Q: How does a binder hold a surface where greasy side chains lie among acidic ones and exposed backbone? That is the problem at this site on a DUF4440 domain-containing protein from Mycobacteroides. The starting design is a helical minibinder of 86 residues.

Target: MTTSEYRPATTAEGHPAAWASAFNTLDPDNTDKFNSEDTIFIPEPGYVLKGPGPLRAAMQEFMNLGLPIQERIRHVYESNGIALVIVDWKVEGEANGEYVSLSGTGADVIQRGSDGRWRYLIDNPFGTA

Starting binder: MKEEIKERMEKVEEELKEILEELEKRKLKYILPWALEVLRQILKRLKEKVDDEEDEEEREEMRRVLRRLYRRYRRTYRAYRRRRRQ

A model of the two together, with the target as the first chain:
Amino acid sequence: MTTSEYRPATTAEGHPAAWASAFNTLDPDNTDKFNSEDTIFIPEPGYVLKGPGPLRAAMQEFMNLGLPIQERIRHVYESNGIALVIVDWKVEGEANGEYVSLSGTGADVIQRGSDGRWRYLIDNPFGTA
Amino acid sequence: MKEEIKERMEKVEEELKEILEELEKRKLKYILPWALEVLRQILKRLKEKVDDEEDEEEREEMRRVLRRLYRRYRRTYRAYRRRRRQ
């Protein structure tokens, strides 16, 4: 599973769905493929994480909530191998017998790599907050 | 219904205790606001159910437990915020 099925998209517009599919496996080996050495993650406004270790650990913590993600693209604006993605996301389900729901609108920057695959440069799920 | 609510409240208390222990061990450091928001939502739903309990004695007993849980939640949240300022 780690080598083929959850590859980054070859189009900017395909990135959100590909990432969500990888996230929903609840295996951070799959979402790690969507980051590069330069990726930053902003898990809350004003708090910036960088580096493969912290990013994987943060994603593992998010996955441990046990709530699948759904994403809906608002906009994708691409120029020179970089794209701004505005995406509405929601994680929801049952926790301790109660329905819970977290949502937001991300303002992400993705970048096409030399392999033609799009990865996060800035993963910013509360970008409009 | 009452027994289920009490069991769910006990689980929330265990999770808050574990989160505080994990903060001391530096294991849960990146997405704790999201985990705490899940717990906040669970507490809110439990409060609604407790407030709907018609038996006054049971309702007040469960309200006392909820007040303890909200205090633990706030204590855990403040511990997280202090960690972030370091």
């Amino acid at each position: 599973m780690t080598t083929s099925e959850y590859r980054p998209a070859t189009t900017a517009e395909g990135h959100p769905a590909a990432w969500a599919s990888a996230f929903n496996t609840l295996d951070p080996d799959n979402t790690d493929k969507f980051n590069s050495e330069d990726t930053i993650f902003i898990p809350e406004p004003g708090y910036v994480l960088k580096g493969p270790g912290p990013l994987r650990a943060a994603m593992q913590e998010f996955m441990n909530l046990g709530l699948p993600i759904q994403e809906r693209i608002r906009h994708v604006y691409e120029s020179n191998g970089i794209a701004l993605v505005i995406v509405d996301w929601k994680v929801e389900g049952e926790a301790n017998g109660e329905y819970v729901s977290l949502s937001g609108t991300g303002a992400d920057v993705i970048q096409r790599g030399s392999d033609g695959r799009w990865r996060y440069l800035i993963d910013n799920p509360f970008g409009t907050a | 219904m009452k027994e289920e609510i009490k069991e769910r409240m006990e689980k929330v208390e265990e999770e808050l205790k574990e989160i505080l222990e994990e903060l001391e061990k530096r294991k849960l450091k990146y997405i704790l606001p999201w985990a705490l928001e899940v717990l906040r939502q669970i507490l809110k739903r439990l409060k609604e159910k407790v407030d709907d309990e018609e038996d006054e004695e049971e309702r007040e007993e469960m309200r006392r437990v909820l007040r303890r849980l909200y205090r633990r939640y706030r204590r855990t949240y403040r511990a997280y915020r202090r960690r972030r300022r370091q």

A: It has to cover the nonpolar parts while leaving charged and polar groups with either water or a partner. All structures and binding outcomes here come from computation, not measurement. Each mutant is built on the current lead and compared with it, beginning with the starting binder.

Q: Binder Val38, in helix 2, rests against target Leu65 and Val100. Is V38F predicted to be better, worse or a tie?

A: A tie. Phe38 keeps target Val100 and trades Leu65 for Leu67, Ser101 and Leu102, while binder Arg81 loses its salt bridge to target Glu44. The gains and losses may cancel, and Val38 stays.

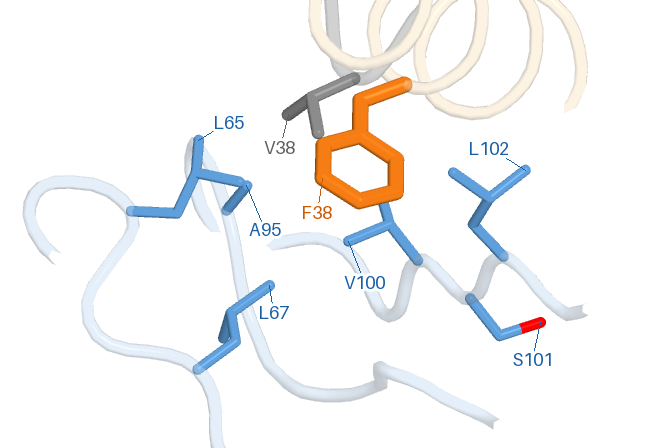
V38F, with the old side chain gray, the new one orange and target residues blue, including Leu65, Leu67, Val100 and Leu102. In every panel, a dashed line is a polar contact in that particular model; only those that persist from model to model count as bonds in the text.

Q: Take R8T with I42Y. Binder Arg8, in helix 1, meets target Asn96 and Gly97 and forms a salt bridge with Glu98. Binder Ile42, in helix 2, touches target Ala95, Asn96 and Glu98. I need a binder at least as good as the current lead. Does this mutant clear that bar?

A: No, it is predicted to fall short. Thr8 hydrogen-bonds to target Glu98, and Tyr42 to the backbone of target Ala95. Losing the arginine's salt bridge may outweigh those bonds, but the two mutations cannot be judged separately.

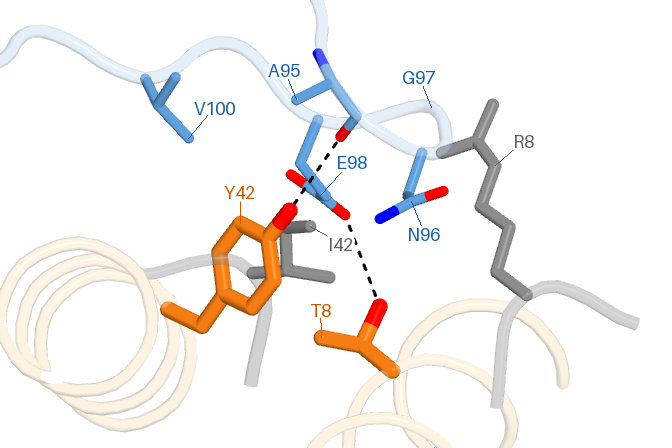
R8T and I42Y beside target Ala95, Asn96, Gly97, Glu98 and Val100.

Q: Binder Ala35, in helix 2, only grazes target Leu65. Which direction does predicted binding move with A35K?

A: Upward, so A35K joins the current lead. Lys35 also only grazes Leu65, so its own contacts do not explain the gain. Elsewhere, binder Lys29 reaches target Glu61 and binder Ile31 reaches target Leu65, though some other packing is lost. Added positive charge may suit this acidic site.

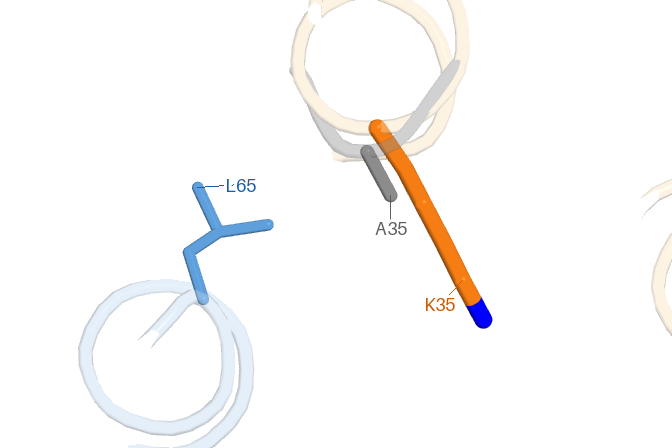
A35K beside target Leu65.

Q: Binder Pro33, in helix 2, touches target Glu44. Binder Arg84, in helix 3, forms a salt bridge with that glutamate and lies against target Tyr47. How would you tag P33T with R84Q: better, worse or tie?

A: Worse, by prediction. Thr33 contacts target Phe126, and Gln84 merely brushes target Pro45. A neutral glutamine cannot keep the salt bridge, which is a plausible cost, although replacing the proline could matter too.

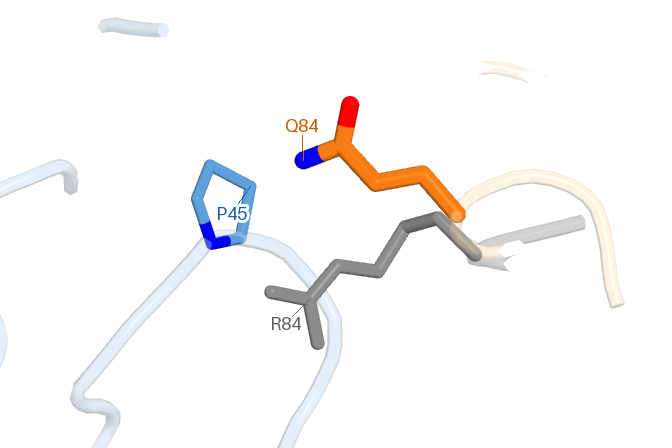
R84Q near target Pro45, with the old binder laid onto the new pose.

Q: Binder Arg8 hydrogen-bonds with target Asn96 and Gly97 and pairs with Glu98. Is R8E expected to be at least as good as the current lead?

A: No, it falls short in the prediction. Glu8 still touches target Glu98, but the hydrogen bonds are gone and two negative charges now sit close together. Repulsion probably adds to the cost of the lost bonds.

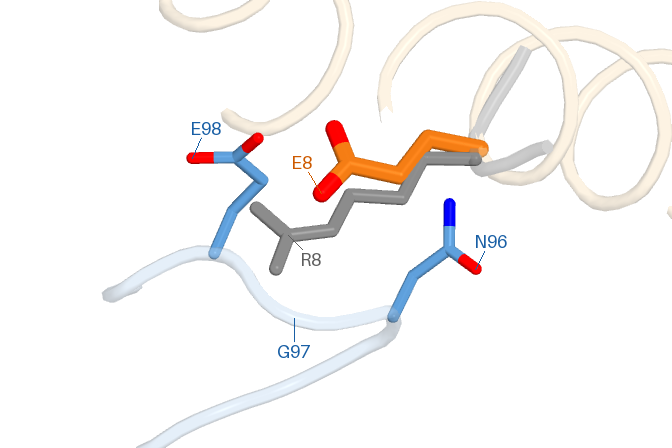
R8E beside target Asn96, Gly97 and Glu98.

Q: R8L puts an uncharged side chain in place of that same arginine, which spans target Asn96 to Glu98. Which way does modelled binding go?

A: Downward. Leu8 leans on target Glu98 without a salt bridge or hydrogen bond, and a new bond from binder Glu15 to target Asn96 apparently does not compensate. This suggests that avoiding repulsion is not enough, and that arginine's polar contacts matter.

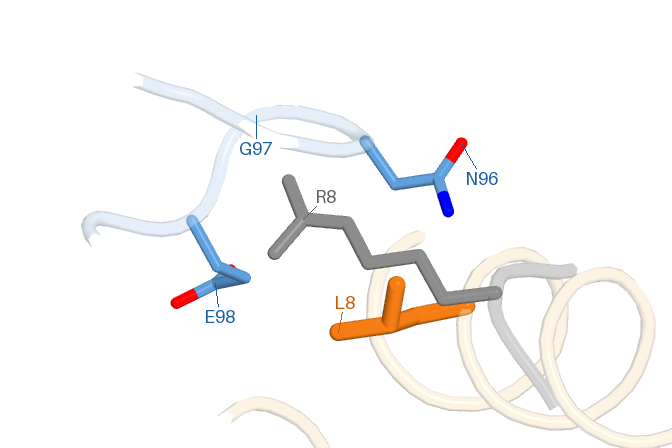
R8L beside target Asn96, Gly97 and Glu98.

Q: Binder Tyr30, in a loop, lies across target Leu49, Pro54, Ala57, Ala58 and Glu61. Is the prediction for Y30Q better, worse or a tie?

A: A tie, so Tyr30 stays. Gln30 keeps only target Leu49 and Pro54, while binder Trp34 gains target Leu102 and binder Val38 gains target Leu65. Either the ring's broad contact adds little, or packing elsewhere makes up for it.

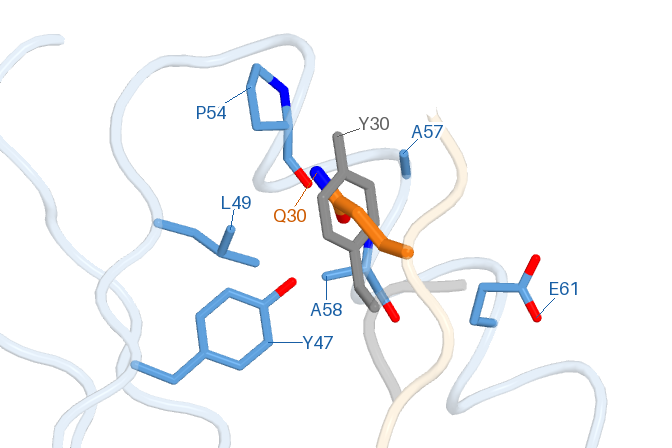
Y30Q among target Tyr47, Leu49, Pro54, Ala57, Ala58 and Glu61.

Q: Binder Leu46, in helix 2, has only marginal contact with target Glu98. Does L46Y meet the bar set by the current lead?

A: No, it is predicted to miss it. Tyr46 hydrogen-bonds to target Asn96 and presses against Glu98, but binder Lys11 and Arg8 lose their respective packing on those residues. The larger ring may be competing with neighbors that already serve this stretch.

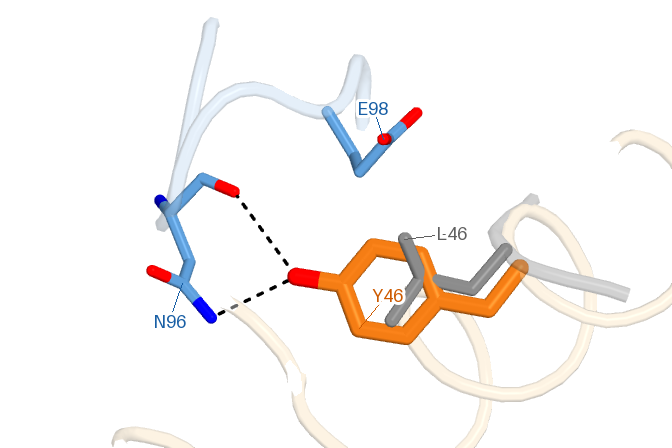
L46Y beside target Asn96 and Glu98.

Q: Consider L20E with Y30H. Binder Leu20, in helix 1, makes no lasting contact with the target, while binder Tyr30 covers the target patch that includes Leu49, Pro54 and Glu61. In which direction does computed binding move?

A: Upward, and both mutations join A35K in the current lead. His30 sits against target Pro43, Glu44, Tyr47 and Leu49, with a hydrogen bond to Glu44. Binder Trp34 gains target Leu65 and Leu102 but loses its bond to the backbone of target Pro43. Glu20 stays off the interface. The new contacts may help, or Glu20 may act indirectly, so neither mutation can take the credit alone.

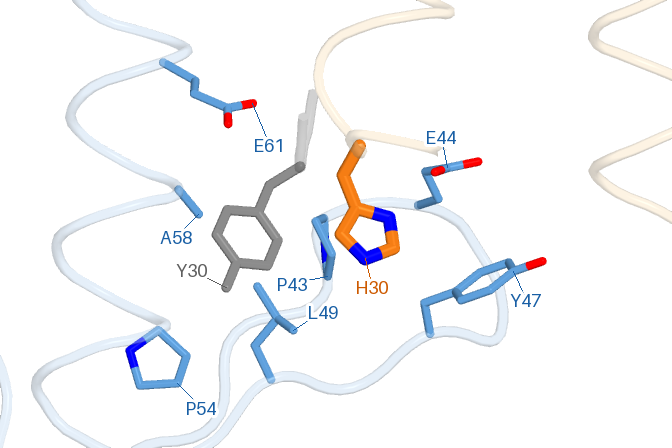
Y30H among target residues including Pro43, Glu44, Tyr47, Leu49 and Glu61.

Q: Binder Ile31, in helix 2, nestles against target Glu61, Phe62 and Leu65. Better, worse or tie for I31V?

A: A predicted tie. Val31 reaches the same residues, so isoleucine's extra carbon seems dispensable. The current lead keeps Ile31.

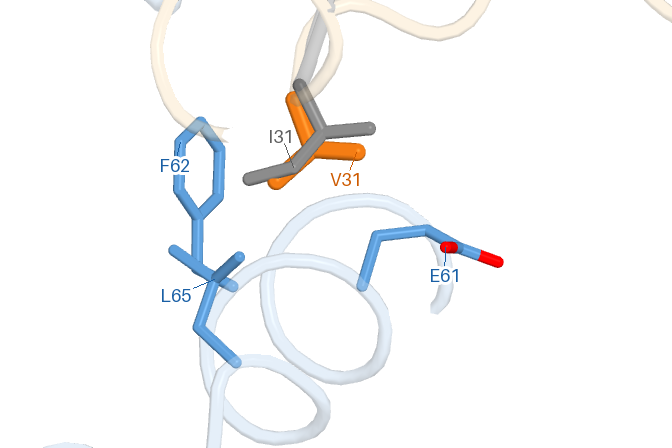
I31V beside target Glu61, Phe62 and Leu65.

Q: Binder Val12, in helix 1, just brushes target Asn96. Does V12K at least match the current lead?

A: No, it is predicted to fall far short. Lys12 hardly reaches Asn96 either, but the binder settles in a different position, and its Arg8 and Lys11 lose contacts with that target residue. Valine may help seat helix 1 within the binder, a job poorly suited to a long, charged side chain.

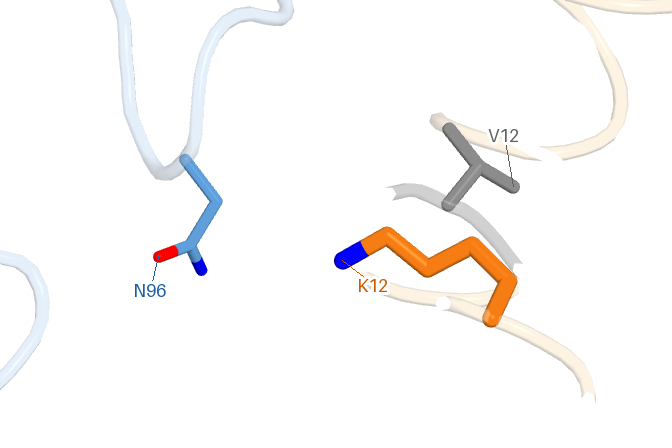
V12K beside target Asn96.

Q: Now R8L comes with P33M. Binder Arg8 holds target Asn96, Gly97 and Glu98, and binder Pro33 touches target Glu44. Where does predicted binding go?

A: Steeply downward. Leu8 retains only packing against target Glu98. Met33 touches target Glu44 and Phe126, while binder His30 loses its hydrogen bond to Glu44. R8L was already unfavorable alone, and the methionine may add a disturbance elsewhere, but the lead has changed since then, so its share is uncertain.

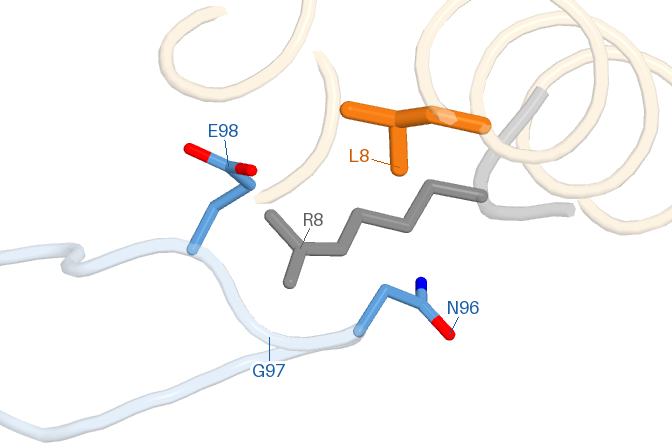
R8L with target Asn96, Gly97 and Glu98.

Q: Binder His30 contacts target Pro43, Tyr47 and Leu49 and hydrogen-bonds to Glu44. Which tag fits H30P: better, worse or tie?

A: Tie, as modelled, and His30 stays. Pro30 gives up target Glu44, keeps the other contacts and adds Ala58. Binder Leu28 gains a backbone hydrogen bond with target Tyr47, and binder Lys29 a salt bridge to target Glu61. The binder loop seems able to do without histidine's bond.

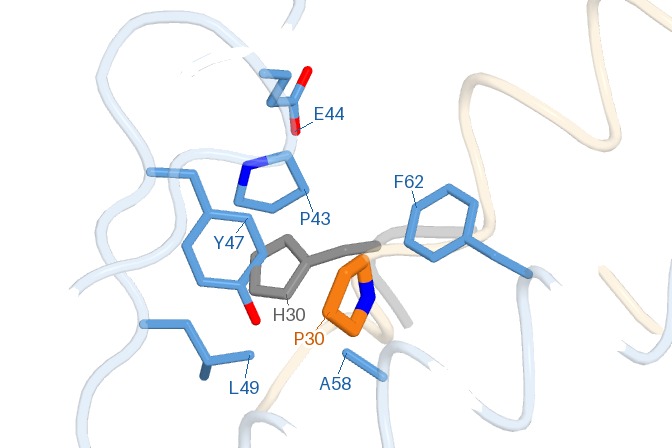
H30P among target Pro43, Glu44, Tyr47, Leu49, Ala58 and Phe62.

Q: In helix 2, binder Glu37 rests on target Leu102, and binder Arg45 touches target Glu98 and bonds to the backbone of Tyr99. Does E37R with R45D clear the bar of the current lead?

A: No, the prediction puts it far below. Arg37 contacts target Phe126, Asp45 has no persistent partner on the target, and the binder moves, with its Arg8 losing hydrogen bonds to target Asn96 and Gly97. A short, acidic side chain near target Glu98 is a likely problem, though E37R may contribute.

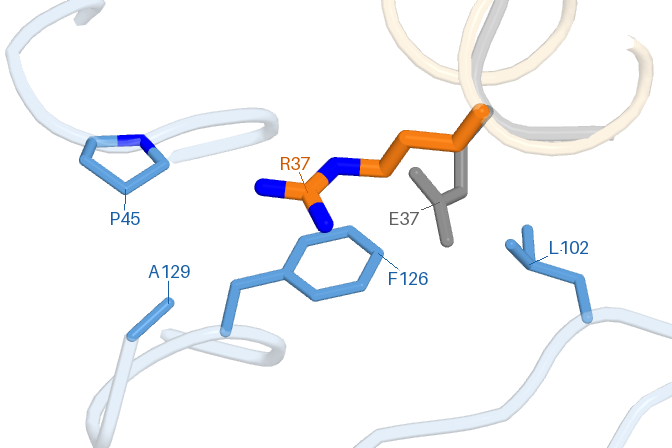
E37R near target Pro45, Leu102, Phe126 and Ala129, with the old binder laid onto the new pose.

Q: R8H replaces the binder arginine that bonds with target Asn96, Gly97 and Glu98. Does expected binding rise, fall or stay flat?

A: It falls. His8 keeps the backbone hydrogen bond with target Asn96 and still touches Gly97, but it loses the bond to Gly97 and offers Glu98 a hydrogen bond in place of a salt bridge. Being shorter and mostly neutral, histidine probably does only part of arginine's job.

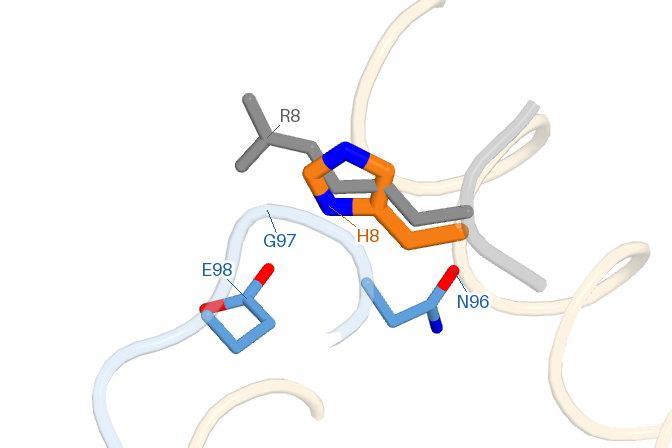
R8H beside target Asn96, Gly97 and Glu98.

Q: Binder Lys35 only skims target Leu65. Is K35L better, worse or a tie?

A: Worse, in the prediction. Leu35 finds no stable hold on the target, and binder His30 loses target Glu44. Lysine outranks both alanine and leucine here, which fits a benefit from charge or polarity more than from direct packing.

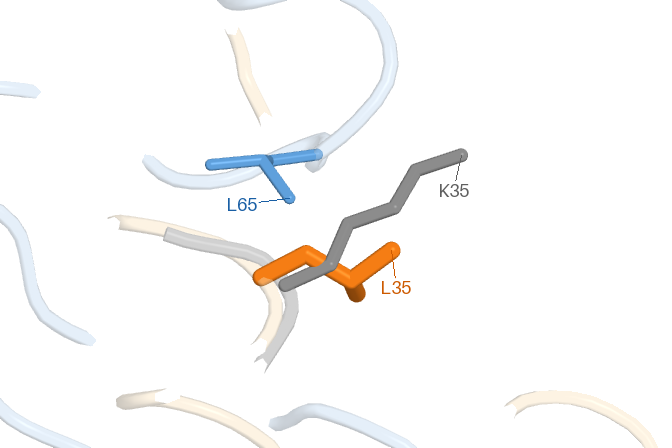
K35L beside target Leu65.

Q: Take H30Y with R83L. Binder His30 bonds to target Glu44 and touches Pro43, Tyr47 and Leu49, while binder Arg83, in helix 3, has no regular target contact. Is this mutant at least as good as the current lead?

A: Yes, it is predicted to match it, and the lead is unchanged. Tyr30 loses target Glu44 but reaches Glu61 and Phe62 and bonds to the backbone of Ala57 and Ala58. Leu83 stays off the interface. Unless R83L masks a difference, tyrosine serves about as well as histidine, which hints that L20E mattered in the earlier gain.

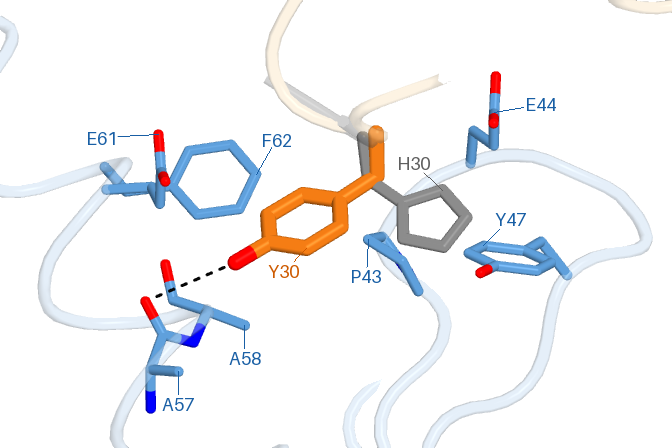
H30Y among target Pro43, Glu44, Tyr47, Ala57, Ala58, Glu61 and Phe62.

Q: Binder Lys49, in helix 2, forms a salt bridge with target Glu98. Which direction does predicted binding move with K49R?

A: Nowhere; it stays flat. Arg49 makes the same salt bridge, and binder Lys29 gains one to target Glu61. Either positive side chain appears adequate, and Lys49 stays.

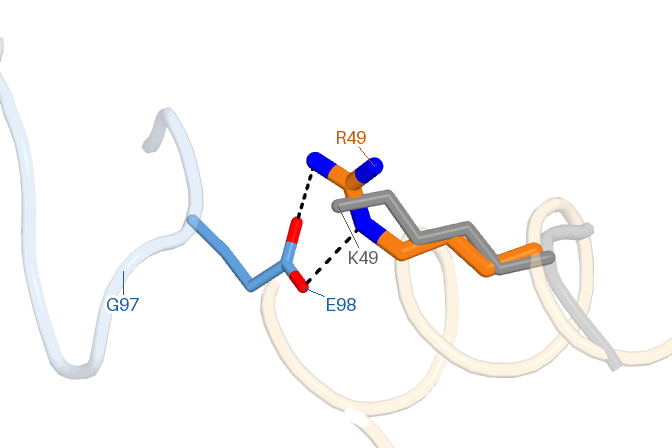
K49R beside target Gly97 and Glu98.

Q: Which design comes out best overall?

A: The one carrying L20E, Y30H and A35K. It is predicted to bind far better than the start, and its interface is modelled with confidence.

Final binder: MKEEIKERMEKVEEELKEIEEELEKRKLKHILPWKLEVLRQILKRLKEKVDDEEDEEEREEMRRVLRRLYRRYRRTYRAYRRRRRQ

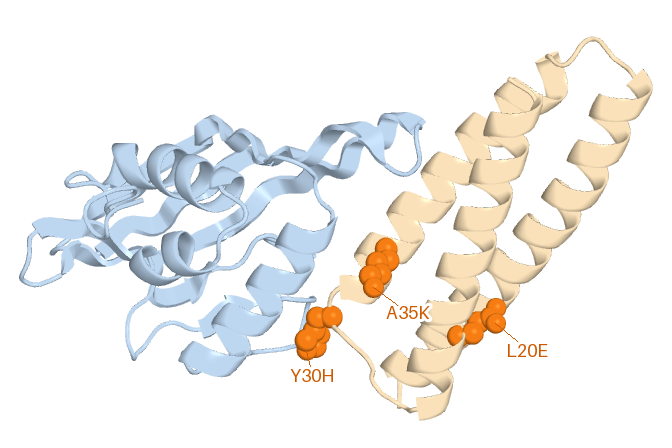
The whole final complex, with the target pale blue, the binder pale orange and the side chains that differ from the start as orange spheres.

Q: What does this target want from a binder?

A: The predictions favor positive side chains around target Glu98, supplied by binder Arg8, Arg45 and Lys49. The evidence is clearest at position 8, where arginine also bonds to the target's Asn96 and Gly97 and outranks glutamate, leucine and histidine. Position 49 takes lysine or arginine.

In the modelled nonpolar center, binder Trp34 lies against target Phe62, Leu65, Trp89, Leu102 and Phe126. Nearby, binder position 31 accepts isoleucine or valine, and 38 valine or phenylalanine. Binder Gln41 bonds to the backbone of target Ser101, and binder Tyr80 and Arg84 engage target Glu44. The case for Trp34, Gln41 and Tyr80 rests on contacts alone, since no mutant changes them.

Binder position 30 tolerates varied side chains, while lysine is favored at 35 despite scant contact. The predictions argue against lysine at 12 and tyrosine at 46 and, less certainly because the mutations come in pairs, against an acid at 45 or losing the charge at 84. New contacts appear to be a poor trade when they loosen the binder's hold on target Asn96 through Glu98.